# Side-chain preferences at a nanobody interface on GldC

A single tryptophan, set in a β-strand, is the most distinctive residue of the site examined here on the gliding motility protein GldC from Saprospiraceae. The site runs from this strand and its neighbour to a helical face bearing aromatic and charged side chains. All structures and outcomes are computed, and each effect reflects how favourably a modelled interface is rated, not a measurement.

Target sequence, possibly one domain of the protein: MSTSSEIIVRISLDENKVPNHIEWQASEGGQKHPAESKSVFLSLLDKDTLDTSTLFLWTKECQVAEMDRNVFYALGSMADGYYKATQNTELANEMRRFVQYFGEKTGIIKPEAKI

Starting nanobody: QVQLQESGGGLVQAGGSLRLSCAASGTTFLYNKMGWYRQAPGKQREWVAGIPYDGLASYADFVKGRFTISRDNAKNTVFLQMNSLKPEDTAVYYCNRVGILDYDGGDPWGKGTQVTVSS

Folding the sequences together gives this model.
Amino acid sequence: MSTSSEIIVRISLDENKVPNHIEWQASEGGQKHPAESKSVFLSLLDKDTLDTSTLFLWTKECQVAEMDRNVFYALGSMADGYYKATQNTELANEMRRFVQYFGEKTGIIKPEAKI
Amino acid sequence: QVQLQESGGGLVQAGGSLRLSCAASGTTFLYNKMGWYRQAPGKQREWVAGIPYDGLASYADFVKGRFTISRDNAKNTVFLQMNSLKPEDTAVYYCNRVGILDYDGGDPWGKGTQVTVSS
């Protein structure tokens, strides 16, 4: 009846316990071989306690501008996901305003994109 | 509620060209990597190309050099220019957000647009 999917994230650490390699693959979506990433963020809501566990890691080669891009997309995805899950238009719009602000302050959103 | 509408398909002879369009409503493209997928009868849907908001387009190995993906973020529209078409490109073409899993985020697929390449 039910089917399942897997996402595997493998994190390698150097001698100081700092991430130096992150790779992932998924059982779906066409990514058959591991892909290398510079960062991973996970947020897990415990079904029984409702505690939220988070993991936010990045390798030393992740540049500030790359982290800006990473966070911009993550915030946008959270705003969309929150709206889809709750239908709370007001709060989702407030989140989107911050995403817009974040994009402008980091230079990801350029004035010429306002056509 | 996200709605995706593909257009621009048709019947074309091998070696010909088509330009597909995908219009989105109910959300913005701003933070989404958008992509094109295709599905031939009896086969699984496969990724063709993807384009993030502020980065380089990427392509599946089988279409590299023949297709070009582009986007117009102000109009929430994604395009696929297909040149040098081959009969094996025959499929229904779909656009959607490119995610890790086929079902993450709950975005429904559109009806797609049929591309038929005759020899």
């Amino acid at each position: 009846m039910s089917t399942s999917s897997e996402i595997i994230v493998r994190i390698s650490l150097d001698e100081n316990k700092v991430p130096n390699h992150i790779e992932w693959q998924a059982s779906e979506g066409g990514q058959k071989h591991p892909a290398e990433s510079k960062s991973v963020f996970l947020s897990l809501l415990d079904k029984d306690t409702l505690d939220t566990s988070t993991l936010f890691l990045w390798t030393k080669e992740c540049q500030v501008a790359e982290m800006d891009r990473n966070v911009f997309y993550a915030l946008g995805s959270m705003a969309d996901g929150y709206y889809k899950a709750t239908q709370n238009t007001e709060l989702a719009n407030e989140m989107r305003r911050f995403v817009q602000y974040f994009g402008e302050k980091t230079g990801i959103i350029k004035p010429e994109a306002k056509i | 509620q996200v709605q995706l509408q593909e257009s621009g398909g048709g019947l074309v002879q091998a070696g010909g060209s088509l330009r597909l369009s995908c219009a989105a409503s109910g959300t913005t493209f701003l933070y989404n990597k958008m992509g094109w997928y295709r599905q031939a009868p009896g086969k699984q849907r496969e990724w063709v190309a993807g384009i993030p908001y502020d980065g380089l387009a990427s392509y599946a190995d089988f279409v590299k050099g023949r297709f070009t993906i582009s986007r117009d973020n102000a109009k929430n529209t994604v395009f696929l220019q297909m040149n040098s078409l081959k009969p094996e490109d025959t499929a229904v073409y779909y656009c959607n957000r490119v995610g890790i899993l086929d079902y993450d985020g709950g975005d429904p697929w559109g009806k797609g647009t049929q591309v038929t390449v005759s020899s």

Numbering is sequential along each chain and follows no antibody scheme. Substitutions are always in the nanobody, and each candidate is built from and compared with the parent, the best design so far.

## The three CDRs and the helical face

If Tyr31→Val in CDR1 and Leu101→Val in CDR3 are made together, predicted binding is far poorer. In the parent, Tyr31 rests against target Gly76 and Val99, and Leu101 against target Ser5 and Ile7. The candidate cannot be placed reliably on the target. Valine may be too short to reach either surface, although the two effects cannot be separated.

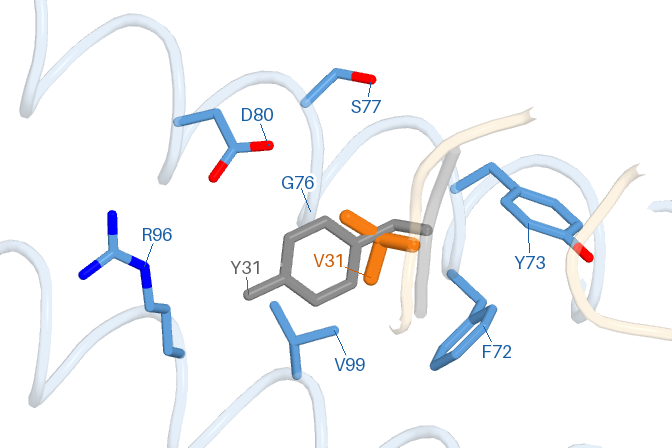
Tyr31→Val near target Gly76 and Val99, with the old side chain in gray, the new one in orange and target residues in blue. The close-ups each come from a single predicted structure, whose polar contacts are dashed; the discussion ignores those that don't recur across predictions.

Engagement of the target by the CDR1 variant Asn32→Lys is predicted to remain about the same. Asparagine only grazes target Asp80, whereas the longer, positive lysine forms a salt bridge with it. The cost of desolvating the charges may offset the attraction, and the parent is retained.

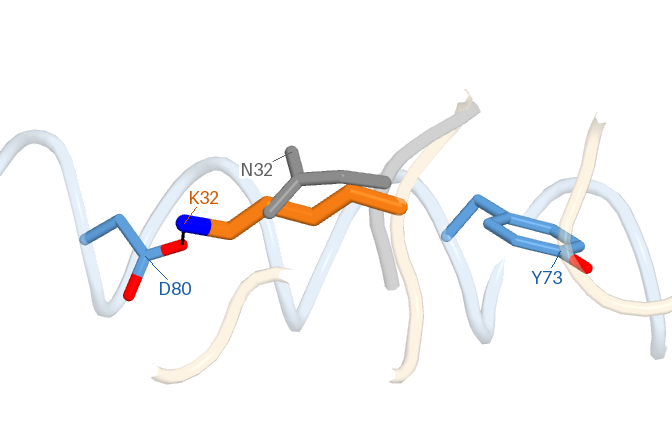
Asn32→Lys beside target Tyr73 and Asp80.

For Asp54→Trp in CDR2 with Asp107→Trp in CDR3, the computed outlook is strongly negative. The parent's Asp54 forms a salt bridge with target Arg69 and hydrogen-bonds to target Tyr73, while Asp107 pairs with target Lys84. Tryptophan adds bulk and can replace neither charge, which plausibly explains why no dependable binding mode emerges.

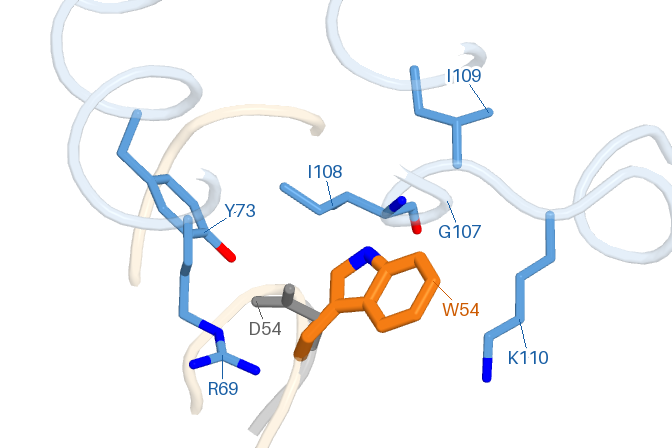
Asp54→Trp near target Arg69 and Tyr73, with the variant laid onto the parent's pose.

If CDR1 receives Leu30→Arg and Tyr31→Phe, binding is likely to be comparable. Position 30 trades nonpolar contact with target Ile109 for a hydrogen bond to target Gln100. The ring at 31 keeps target Val99 but exchanges Gly76 for Phe72 and Gln100, and the nanobody's Tyr53 also meets target Phe72. These shifts bring no net advantage, so the starting design remains the parent.

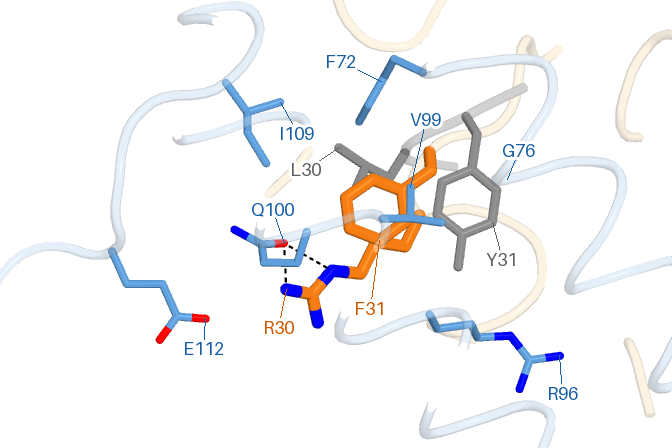
Leu30→Arg and Tyr31→Phe among target Phe72, Val99, Gln100 and Ile109.

## The strand surface and the Arg69 region

Engagement by the CDR3 variant Leu101→Phe is predicted to strengthen. Phenylalanine keeps leucine's contacts with target Ser5 and Ile7 and extends to Ala26 and Glu28. Its broad, flat ring appears to cover more of the strands and their adjoining loops. This candidate becomes the parent.

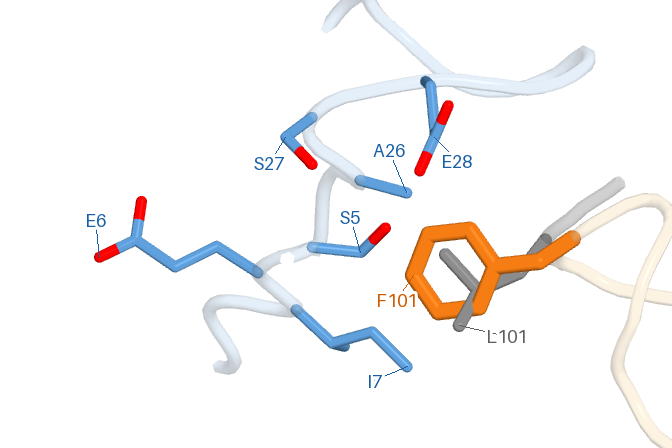
Leu101→Phe against target Ser5, Ile7, Ala26 and Glu28.

The computed outlook for Pro52→Ser in CDR2 with Asp102→Glu in CDR3 is positive. Proline lies against target Tyr73, whereas serine hydrogen-bonds to target Arg69. In CDR1, Leu30 gains contact with target Arg96, and Tyr31 with target Ile109. Neither acid at 102 touches the target consistently, which makes serine the more obvious explanation, but its effect is not isolated. Both substitutions are carried forward.

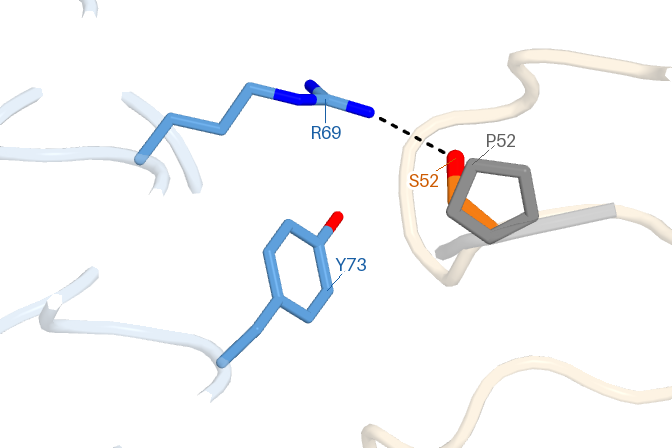
Pro52→Ser beside target Arg69 and Tyr73.

If Phe101→Leu and Asp107→Glu are made in CDR3, binding is likely to be poorer. Leucine no longer reaches target Ala26, while Glu107 preserves the salt bridge to target Lys84. The nanobody's Arg97 gains a salt bridge to target Asp80, but its Glu102 approaches the like-charged target Glu28 and its Leu30 leaves target Arg96. The decline agrees with the earlier preference for phenylalanine, though Glu107 may contribute.

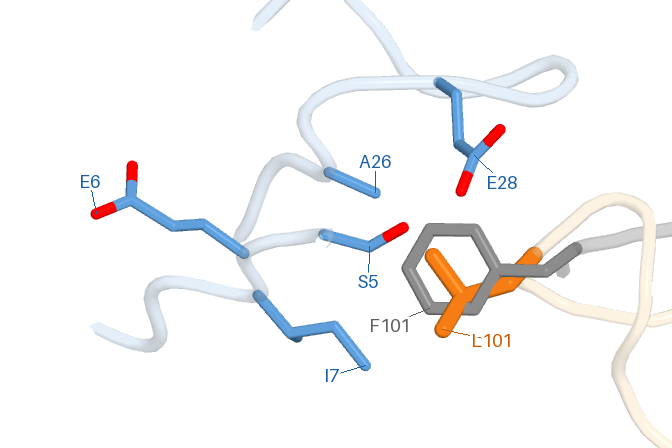
Phe101→Leu against target Ser5, Ile7, Ala26 and Glu28.

With Leu56→Trp in CDR2 and Phe101→Lys in CDR3, predicted engagement falls sharply. Leu56 has only marginal contact with target Arg69 in the parent, whereas Phe101 covers the strand surface. The candidate finds no reliable placement. A charged lysine probably suits target Ile7 and Ala26 poorly, despite the nearby Glu28, but the bulky tryptophan could also be responsible.

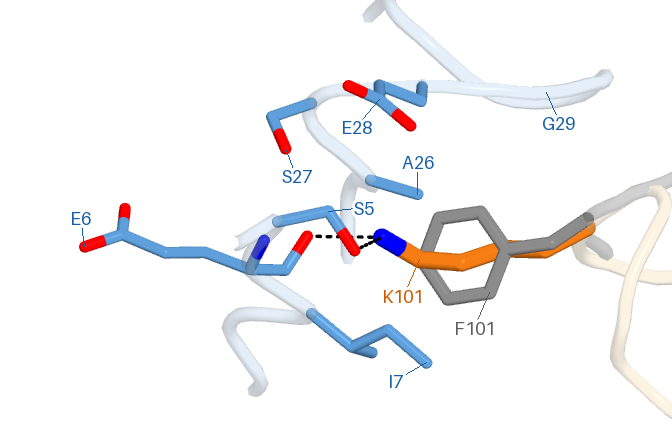
Phe101→Lys near target Ile7, Ala26 and Glu28.

## Around Tyr73 and the neighbouring surfaces

For Asp54→Tyr alone, the computed outlook is strongly negative. The CDR2 aspartate links target Arg69 and Tyr73, and with tyrosine in its place the complex can no longer be modelled with confidence. Tyrosine can hydrogen-bond, but it is larger and uncharged, which suggests that this position needs a compact carboxylate.

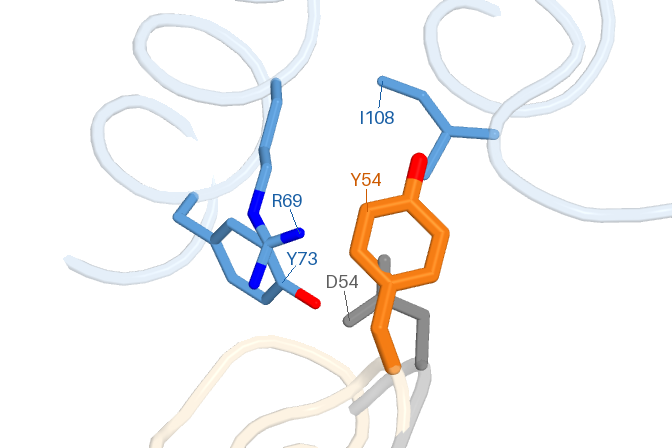
Asp54→Tyr near target Arg69, Tyr73 and Ile108.

If Leu30→Met is made in CDR1, binding is likely to be comparable. Both side chains lie against target Arg96, whose long aliphatic stem can presumably accommodate either. The parent keeps its leucine.

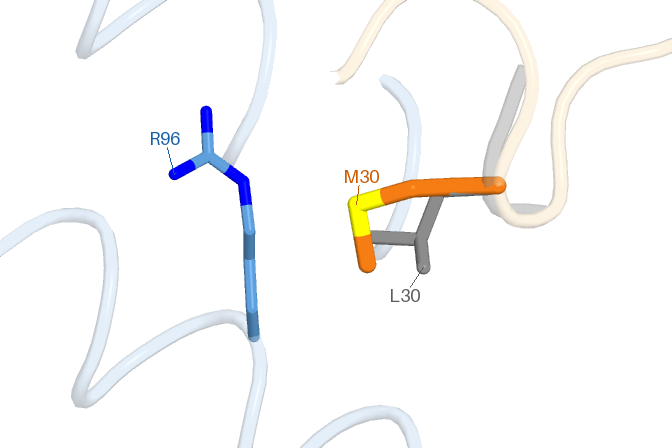
Leu30→Met beside target Arg96.

Engagement by the variant combining Leu56→Glu in CDR2 with Ile100→Trp in CDR3 is predicted to weaken greatly. The parent's Ile100 nestles against target Ile7 and Trp24, the site's tryptophan, while Leu56 skims target Arg69. Glutamate might in principle pair with that arginine, but no credible arrangement of the complex results. A second tryptophan may crowd target Trp24, although neither substitution is tested alone.

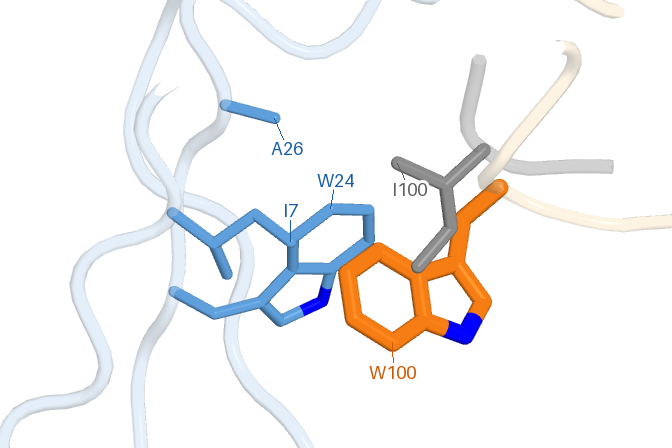
Ile100→Trp near target Ile7, Trp24 and Ala26.

The computed outlook for Tyr53→Pro in CDR2 is negative. Tyrosine spans target Phe72, Tyr73 and Ile109, whereas proline retains only Tyr73. The nanobody's Asp54 also loses a hydrogen bond to that residue, and its Leu30 parts from target Arg96. A new hydrogen bond from CDR1 Thr27 to target Asp80 apparently cannot make up for the lost packing.

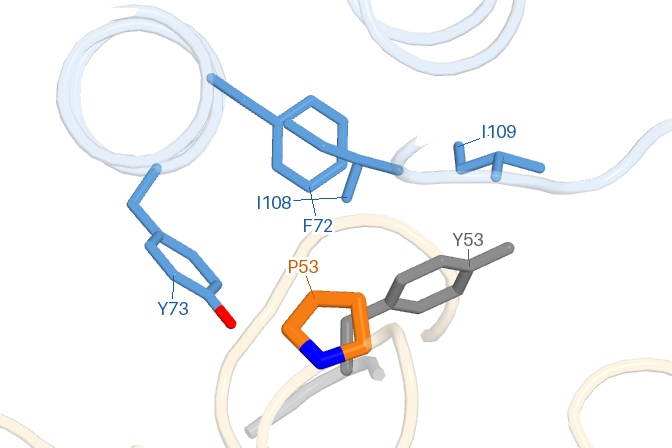
Tyr53→Pro beside target Phe72, Tyr73 and Ile109.

If CDR2 receives Ser52→Trp and Asp54→Ile, binding is likely to be far poorer. Trp52 lies against target Tyr73 and Ile54 against target Ile108, but the polar bonds from these positions to target Arg69 and Tyr73 disappear. The nanobody's Tyr31 loses contact with target Ile109, and its Tyr53 with target Tyr73. Nonpolar packing seems a poor replacement for the polar network, consistent with the other candidates lacking Asp54.

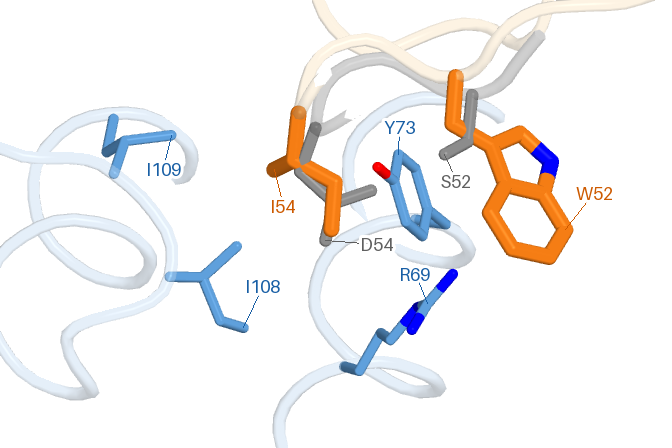
Ser52→Trp and Asp54→Ile among target Arg69, Tyr73 and Ile108.

## From the strands to the helices

Engagement by the CDR3 variant Phe101→His is predicted to drop steeply. Histidine keeps no stable contact with the surface that phenylalanine covers. The nanobody's Tyr103 gains contact with target Ile7 and Glu28 but loses its hydrogen bond to Ser5, and the backbone of its Gly105 releases target Lys84. A ring alone thus seems insufficient, probably because imidazole is smaller and more polar.

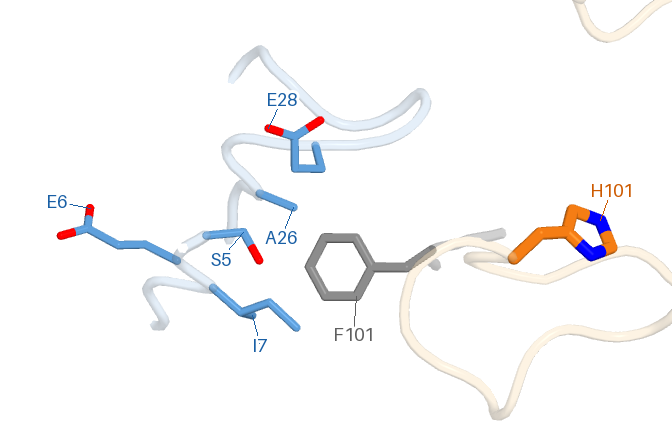
Phe101→His near target Ser5, Ile7, Ala26 and Glu28.

For Tyr53→Ile in CDR2, the computed outlook is negative. Like proline, isoleucine touches target Tyr73 but misses Phe72 and Ile109, and the nanobody's Leu30 again leaves target Arg96. Since two different nonpolar replacements behave alike, the reach of the aromatic ring probably matters more than hydrophobicity alone.

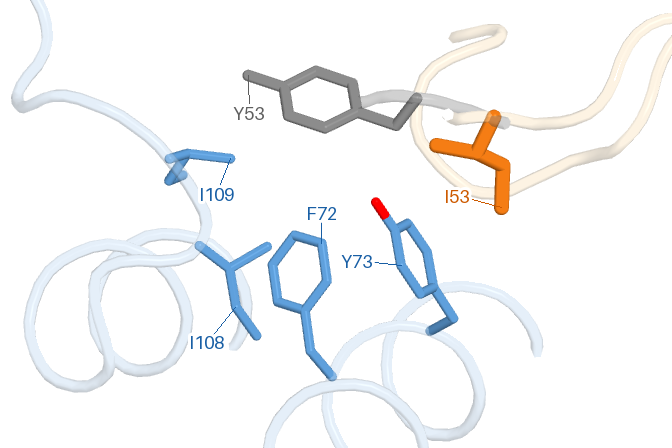
Tyr53→Ile beside target Phe72, Tyr73 and Ile109.

If Tyr31→Phe and Asn32→Lys are made together in CDR1, binding is likely to be better. Phe31 keeps target Phe72, Val99 and Gln100, gives up Ile109, and adds Gly76 and Arg96. Lys32 lies against target Asp80 and forms a salt bridge with it, despite the like charge of nearby target Lys84. In CDR2, Tyr53 gains a backbone hydrogen bond to target Tyr73, and Leu56 settles against target Arg69. Lys32 alone, and Phe31 alongside Arg30, are about neutral in the starting design, so the benefit may depend on their pairing or on the intervening substitutions. Both are kept.

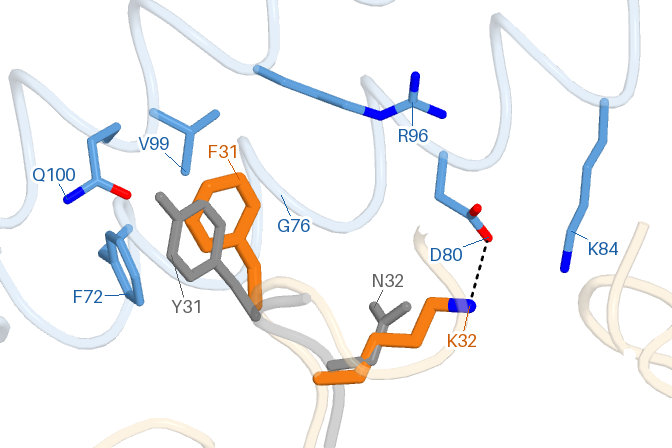
Tyr31→Phe and Asn32→Lys among target Phe72, Gly76, Asp80, Arg96 and Val99.

## The assembled interface

The best design overall carries Tyr31→Phe, Asn32→Lys, Pro52→Ser, Leu101→Phe and Asp102→Glu. It is predicted to bind far better than the starting nanobody, although its modelled interface is only moderately certain.

Final nanobody: QVQLQESGGGLVQAGGSLRLSCAASGTTFLFKKMGWYRQAPGKQREWVAGISYDGLASYADFVKGRFTISRDNAKNTVFLQMNSLKPEDTAVYYCNRVGIFEYDGGDPWGKGTQVTVSS

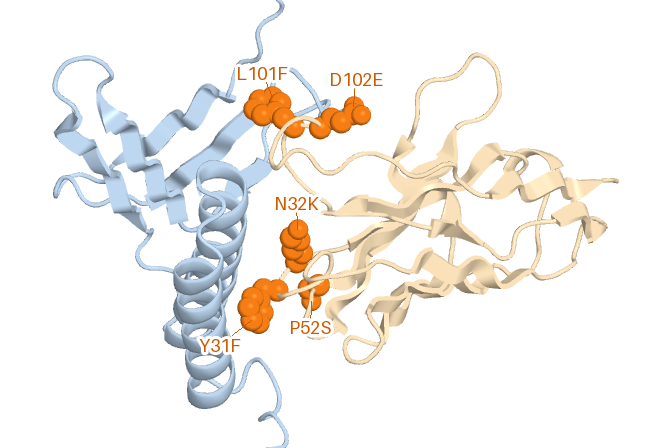
The whole final complex, with the target in pale blue, the nanobody in pale orange and side chains that differ from the start as orange spheres.

On the strand surface, the predictions favor a large, nonpolar aromatic at nanobody position 101, with phenylalanine covering target Ser5, Ile7, Ala26 and Glu28. Beside it, Ile100 meets target Ile7 and Trp24. Around target Arg69 and Tyr73, they favor a compact acid at 54, tyrosine at 53 to reach target Phe72 and Ile109 and, less certainly, a small hydrogen-bonding residue at 52.

Along the helices, the favored combination is phenylalanine at 31, against target Phe72 and Val99, with lysine at 32 opposite target Asp80. An acid at 107 pairs with target Lys84, while position 30 accepts leucine or methionine.

The clearest changes to avoid are replacing Asp54 with a large uncharged residue, removing the aromatic ring at 53, and placing a smaller or more polar side chain at 101. Valine at 31, tryptophan at 52, 56, 100 or 107, and glutamate at 56 or 107 also warrant caution, although their poor predictions come only from paired substitutions.